# Fitting a nanobody to a nucleotidyl transferase domain protein

The target is a polymerase nucleotidyl transferase domain-containing protein from Chloroflexota, possibly a single domain of it.

Target sequence: MATSNPSRVKIKIPKKELIALCRRYQVQKLALFGSVLGNNFSADSDVDVLVSFLPNARIGLLTFSRLQRELAELFHRPVDLVPMDGLKPLIRDSVLADIEEIYAA

The binder is a nanobody of 120 residues, starting from: QVQLVETGGGLVQAGGSLRLSCAASGNISSIDAMGWFRQAPGKQRELVAAIRNDGKTEYADSVKGRFTISRDNTKGSVYLQMNSLKPEDTAVYYCAAYLRQGRVYKAQYWGRGTQVTVSS

The predicted pose of the binder on its target:
């Protein structure tokens, strides 16, 4: 079990804007992982973000790129957006054990 | 590893037509969709058109009815036929290859781009 210390998140999360964005894109969960939660986060680091969408969400080829761009604007940093279903099997359990959920529908 | 090379850009008068081509090489069997993005000076890169392996297409509203994406399944090539071109279509056009991750298509590989300039 990874630490649950809230101070480990290295960026500010604008809650109202994040909630509105996630509702528009029919997001089920959004979570931070990777260096944004640890000591290796730098001014040049991307923010690693996991996403899942509601079961009935319409996910076109445009949806993912638009959401990634809008999250990057919101966080004022580049975002590496990863679908939860896209995690490689070898690392899936370890990544999911050490996340910081920032939105749940 | 996938490499993408765009060709077919150039200068064309408003109202004219242009056909872009993108050739994929490397591990092309891993590609689940291909598409075209464009970036005008001072603007963010935007999706123009994309086509899935099953033939389903998506277009940005600004190009719908004027642009047509197609593919050659045997060569890993994708094409963008651009008709009724407007000066607003002036941009660098980038080919992208998507990998499917669950229900989501993620644009993973990018070409270097080809310039399209539409003069009035």

The site on the target spans helical residues such as L61, L62, F64 and S65, a strand and loop from F53 to G60, and a strand from D80 to P83. Numbering runs sequentially along each chain and follows no antibody scheme. Every structure and outcome here is computed, and none is measured.

Each candidate carries one or more binder mutations and is compared with the running best, which at first is the starting design.

## CDR3 and its neighbours in CDR1 and CDR2

Candidate 1 is K106->Y. In the binder's CDR3, K106 rests against target F64, forms a salt bridge with D80 and hydrogen-bonds to the backbone of L81. For predicted binding, is this variant an upgrade or a downgrade?

Result: A downgrade. The variant cannot be placed reliably on the target. Tyrosine gives up the charge pairing, and its ring may also be hard to accommodate in this version of the loop.

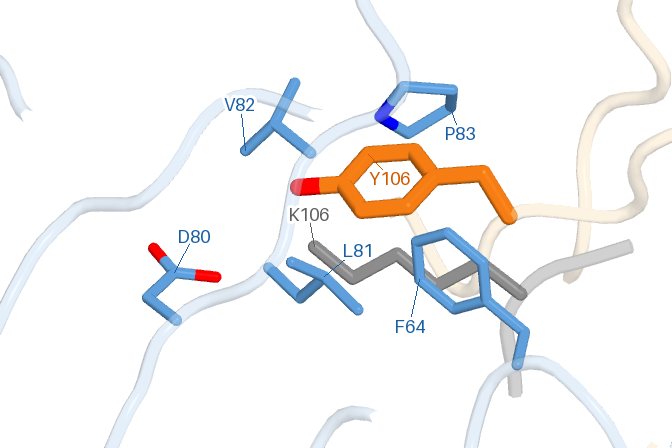
K106->Y, with the old side chain in gray, the new one in orange, and target F64, D80, L81, V82 and P83 in blue. Only one of the repeated predictions is pictured each time, with dashes for its possible hydrogen bonds; the discussion ignores those that don't recur across predictions.

Candidate 2 is R103->N. Binder R103, in CDR3, hydrogen-bonds to the target backbone at F53, L54 and P55 and leans on I59. What consequence does the mutation have for binding?

Result: Predicted binding becomes weaker, and no dependable binding geometry emerges. Asparagine is probably too short to deliver hydrogen-bond donors where arginine does.

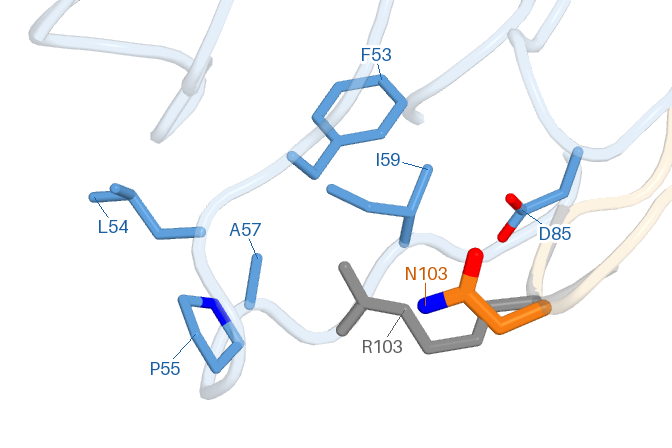
R103->N beside target F53, L54, P55, A57 and I59.

Candidate 3, K106->V, puts a small branched side chain in place of the lysine that contacts target F64, D80 and L81. Does it outperform the running best at binding?

Result: No, they are predicted to perform alike, so lysine stays. Valine lies against target F64 and P83, and binder R103 gains packing against target P55. Nonpolar contact seems to make up for the missing salt bridge.

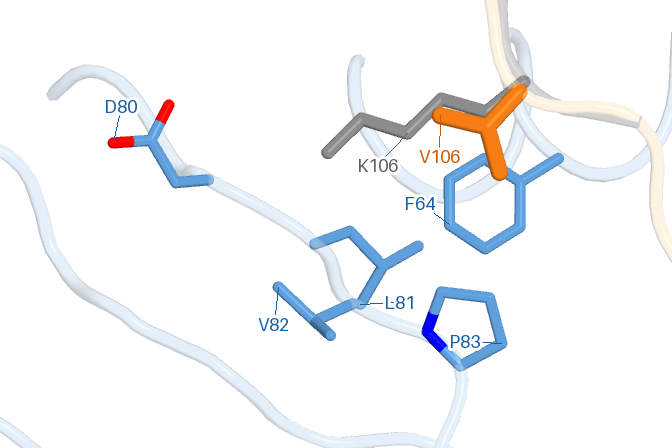
K106->V beside target F64 and D80 to P83.

Candidate 4 is A33->I, in CDR1, where the alanine only grazes target L61. Which bin does it belong in: stronger binder, weaker binder, or no change?

Result: Weaker binder, by prediction. Its position on the target is uncertain, but a plausible explanation is that there is little room here for more than a methyl group.

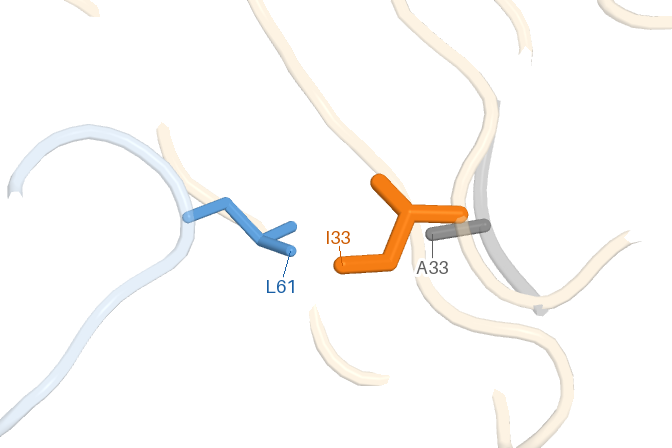
A33->I near target L61, with the variant laid onto the earlier design's pose.

Candidate 5, R103->Y, gives CDR3 an aromatic ring in place of the arginine that reaches target I59 and the backbone from F53 to P55. Does binding get worse or better?

Result: Worse, most likely, and the modelled complex has no well-defined arrangement. Tyrosine is large, but its hydroxyl presumably cannot replace the fan of donors on arginine.

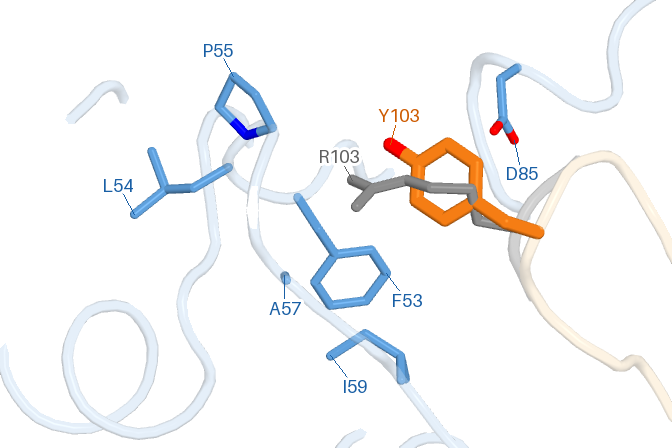
R103->Y beside target F53, L54, P55, A57 and I59.

Candidate 6 is A50->Y + R103->S. Binder A50, in CDR2, sits against target L61, while R103 holds the target backbone from F53 to P55. Is the pair an upgrade or a downgrade?

Result: A predicted downgrade, with no trustworthy placement, so the starting design remains the running best. Crowding near L61 and the loss of arginine's hydrogen bonds could each contribute, and their effects cannot be separated.

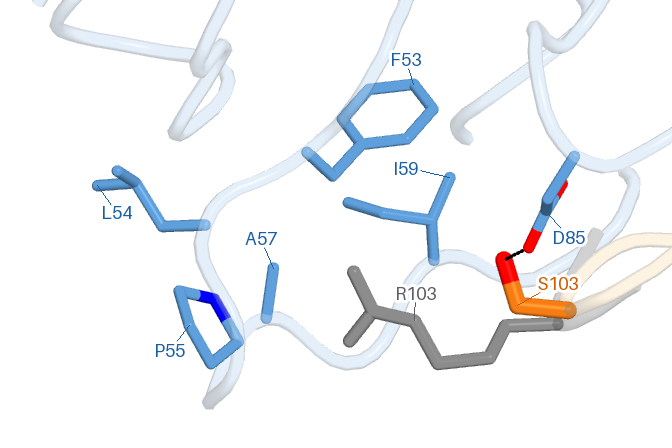
R103->S beside target F53, L54, P55, A57 and I59.

## CDR3 between target L61 and P83

Candidate 7 is Q101->M. The glutamine, in CDR3, touches target P83. What consequence does this mutation have for binding?

Result: Predicted binding becomes stronger, and M101 joins the running best. Methionine keeps the P83 contact and also reaches target G86, although binder R103 loses its packing with target I59. A flexible nonpolar chain probably suits the proline ring better than an amide does.

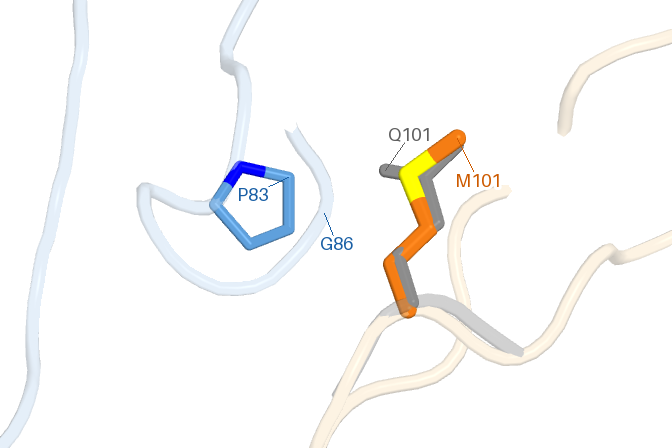
Q101->M beside target P83 and G86.

Candidate 8 is Y98->D, replacing a CDR3 tyrosine that lies against target L61. Does it outperform the running best?

Result: No, it is predicted to underperform by a wide margin, and no reliable complex is found. Burying a negative charge beside a leucine is likely to be costly, since the carboxylate must shed water without gaining a partner.

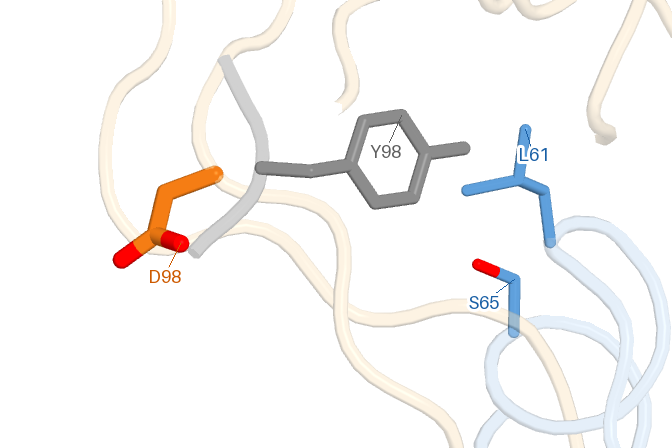
Y98->D near target L61 and S65, with the variant laid onto the earlier design's pose.

Candidate 9 is Y98->S + K106->Y. Binder Y98 touches target L61, and K106 engages target F64, D80 and L81. Where does this pair belong: stronger binder, weaker binder, or no change?

Result: A far stronger binder in the prediction, and both mutations are carried forward. S98 still touches L61, while Y106 spreads over target F64, V82 and P83. Binder L47, in the framework, gains contact with target L61 and a hydrogen bond from its backbone to S65. Binder F37, R52 and E58 lose packing with target S65, L61 and G60, respectively.

K106->Y lowers predicted binding in candidate 1, so its value depends on its surroundings. The smaller residue at 98 may let the loop accommodate the ring, though M101 also distinguishes the two designs.

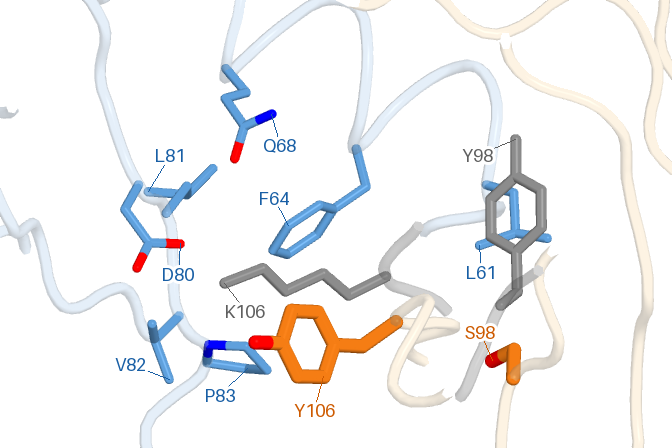
Y98->S + K106->Y beside target L61, F64, Q68 and D80 to P83.

Candidate 10, Y106->K, restores lysine while keeping S98. The tyrosine it replaces covers target F64, V82 and P83. Does binding get worse or better?

Result: Much worse, according to the prediction. Lysine recovers the D80 salt bridge and the L81 backbone hydrogen bond and touches F64 and P83, but the V82 contact goes, as does the bond from binder L47 to target S65. This reversal isolates a large contribution from Y106 in this background, probably through the ring's broad packing surface.

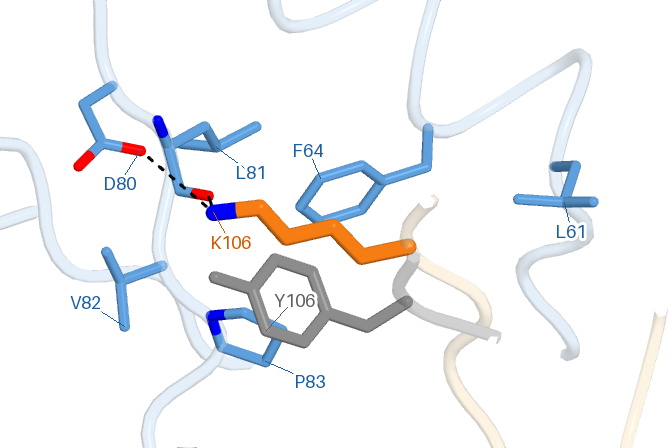
Y106->K beside target L61, F64 and D80 to P83.

Candidate 11 is V104->F. This CDR3 valine nestles among target F53, I59 and F64. Is the variant an upgrade or a downgrade?

Result: A large predicted downgrade. Phenylalanine keeps F53 and I59 but trades F64 for P83, and binder R103 gains a hydrogen bond to the backbone of target L54. The ring may be too big to settle where valine does, though the contacts alone hardly explain so large a drop.

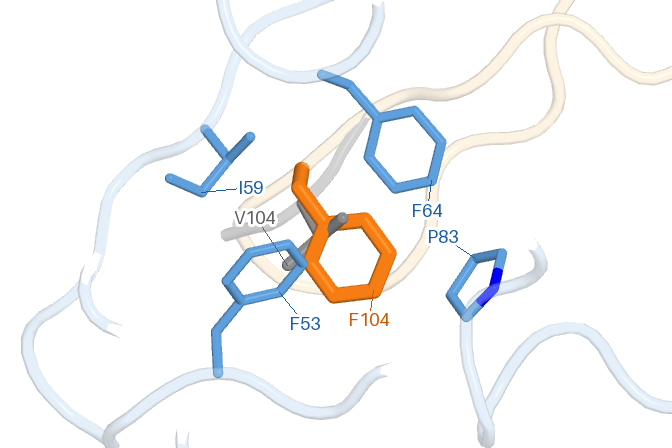
V104->F among target F53, I59, F64 and P83.

Candidate 12 is A33->Q + V104->T. Binder A33 brushes target L61, and V104 meets target F53, I59 and F64. What consequence does the pair have for binding?

Result: Predicted binding becomes far weaker, with no clear docking position. Threonine brings a hydroxyl into a nonpolar patch, and glutamine may crowd L61. Either or both could be responsible.

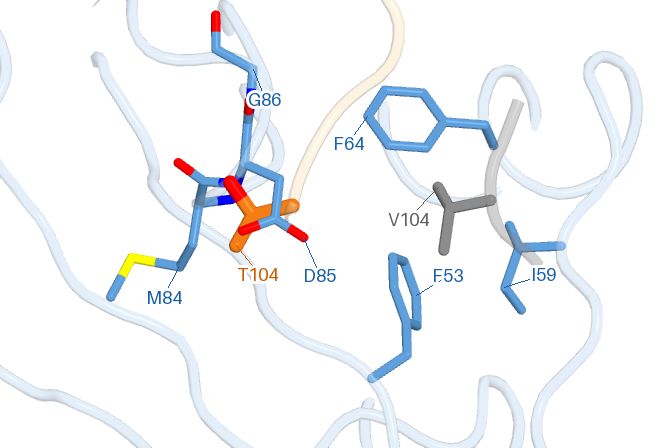
V104->T near target F53, I59, F64 and M84 to G86, with the variant laid onto the earlier design's pose.

## The binder loops around target L61 and L62

Candidate 13 is Y59->S. Binder Y59, in CDR2, makes only glancing contact with target L62. Does this variant outperform the running best?

Result: No, their predicted binding is about the same, and tyrosine is kept. Serine skims L62 just as lightly, which suggests that the ring contributes little to the interface.

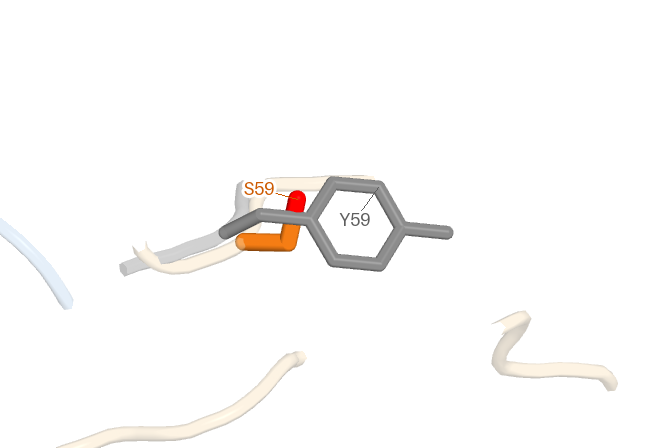
Y59->S, with no target residue close enough to be drawn.

Candidate 14 is S98->H, at the CDR3 serine that touches target L61. Which bin fits: stronger binder, weaker binder, or no change?

Result: A stronger predicted binder, which becomes the running best. Histidine stays against L61, and binder L47, R52 and E58 gain packing with target S65, L61 and G60, respectively. Binder R103 gives up packing with target A57 and R58 and a backbone hydrogen bond with I59. Histidine may fill the space better than serine, without tyrosine's full bulk or aspartate's negative charge.

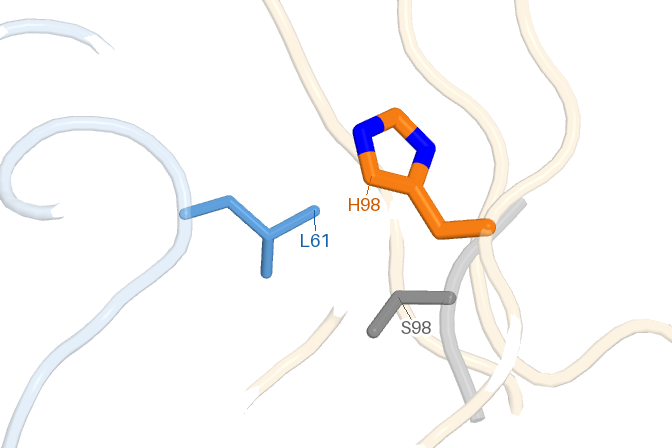
S98->H beside target L61.

Candidate 15 is K56->R, at a CDR2 lysine that has no lasting contact with the target. Does binding get worse or better?

Result: Most likely neither, by prediction, so K56 stays. Arginine finds no steady partner either, as might be expected of a swap that preserves charge away from the interface.

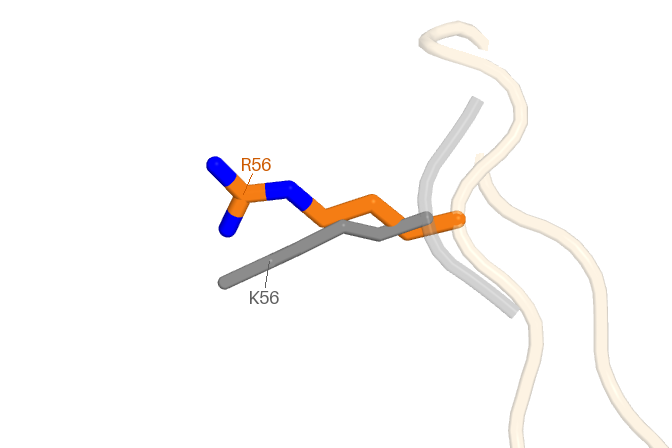
K56->R, with no target residue near enough to be shown.

Candidate 16 is A33->L + E58->D. Binder A33 scarcely reaches target L61. Binder E58, in CDR2, lies along target G60, L61 and L62 and hydrogen-bonds to the backbone of those leucines. Is the pair an upgrade or a downgrade?

Result: A large predicted downgrade, and the binder finds no convincing seat. The shorter aspartate may fall short of the backbone, and leucine may overfill position 33, but neither mutation is tested alone.

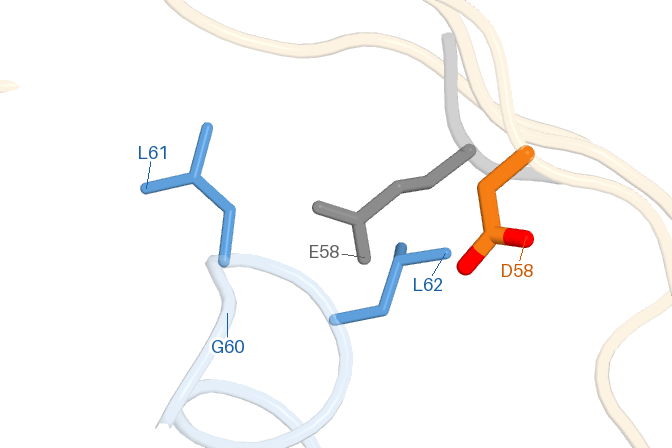
E58->D beside target G60, L61 and L62.

## The whole interface

The best design overall is candidate 14, which differs from the start by Y98->H + Q101->M + K106->Y. It is predicted to bind far better than the starting design, and its interface is modelled with confidence.

Final sequence: QVQLVETGGGLVQAGGSLRLSCAASGNISSIDAMGWFRQAPGKQRELVAAIRNDGKTEYADSVKGRFTISRDNTKGSVYLQMNSLKPEDTAVYYCAAHLRMGRVYYAQYWGRGTQVTVSS

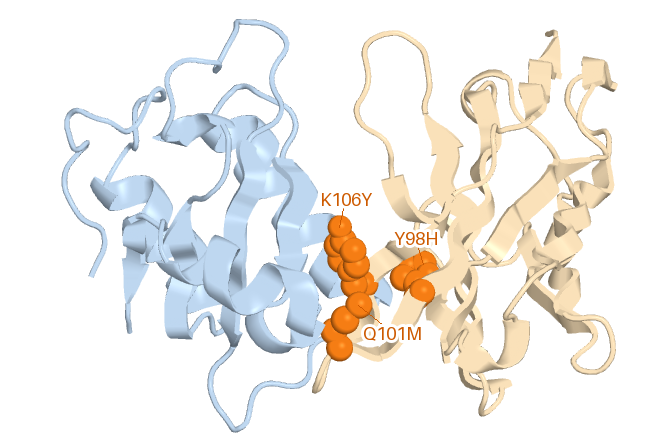
The final complex, with the target in pale blue, the binder in pale orange and the side chains that differ from the start as orange spheres.

Around target L61, the predictions favor close enclosure by binder L47, A50, R52, E58, H98 and Y105, with a medium-sized ring at 98 and a glutamate at 58 that reaches the target backbone. Further along the helix, framework residues Q44 and E46 meet target R69, though their importance is untested.

Near target P83, they favor methionine at binder position 101 and, once M101 and a smaller residue at 98 are present, tyrosine at 106. In the final complex that tyrosine lies along target L81, V82 and P83 and hydrogen-bonds to D80. They also favor arginine at 103 to bond with the target backbone at F53, L54, P55 and A57, and a compact nonpolar valine at 104.

Changes at binder positions 56 and 59 make little predicted difference. The predictions argue against replacing R103, putting a negative charge at 98 or a large ring at 104, and enlarging A33. Shortening E58, enlarging A50 and making 104 polar are also suspect, although that evidence comes only from paired mutations.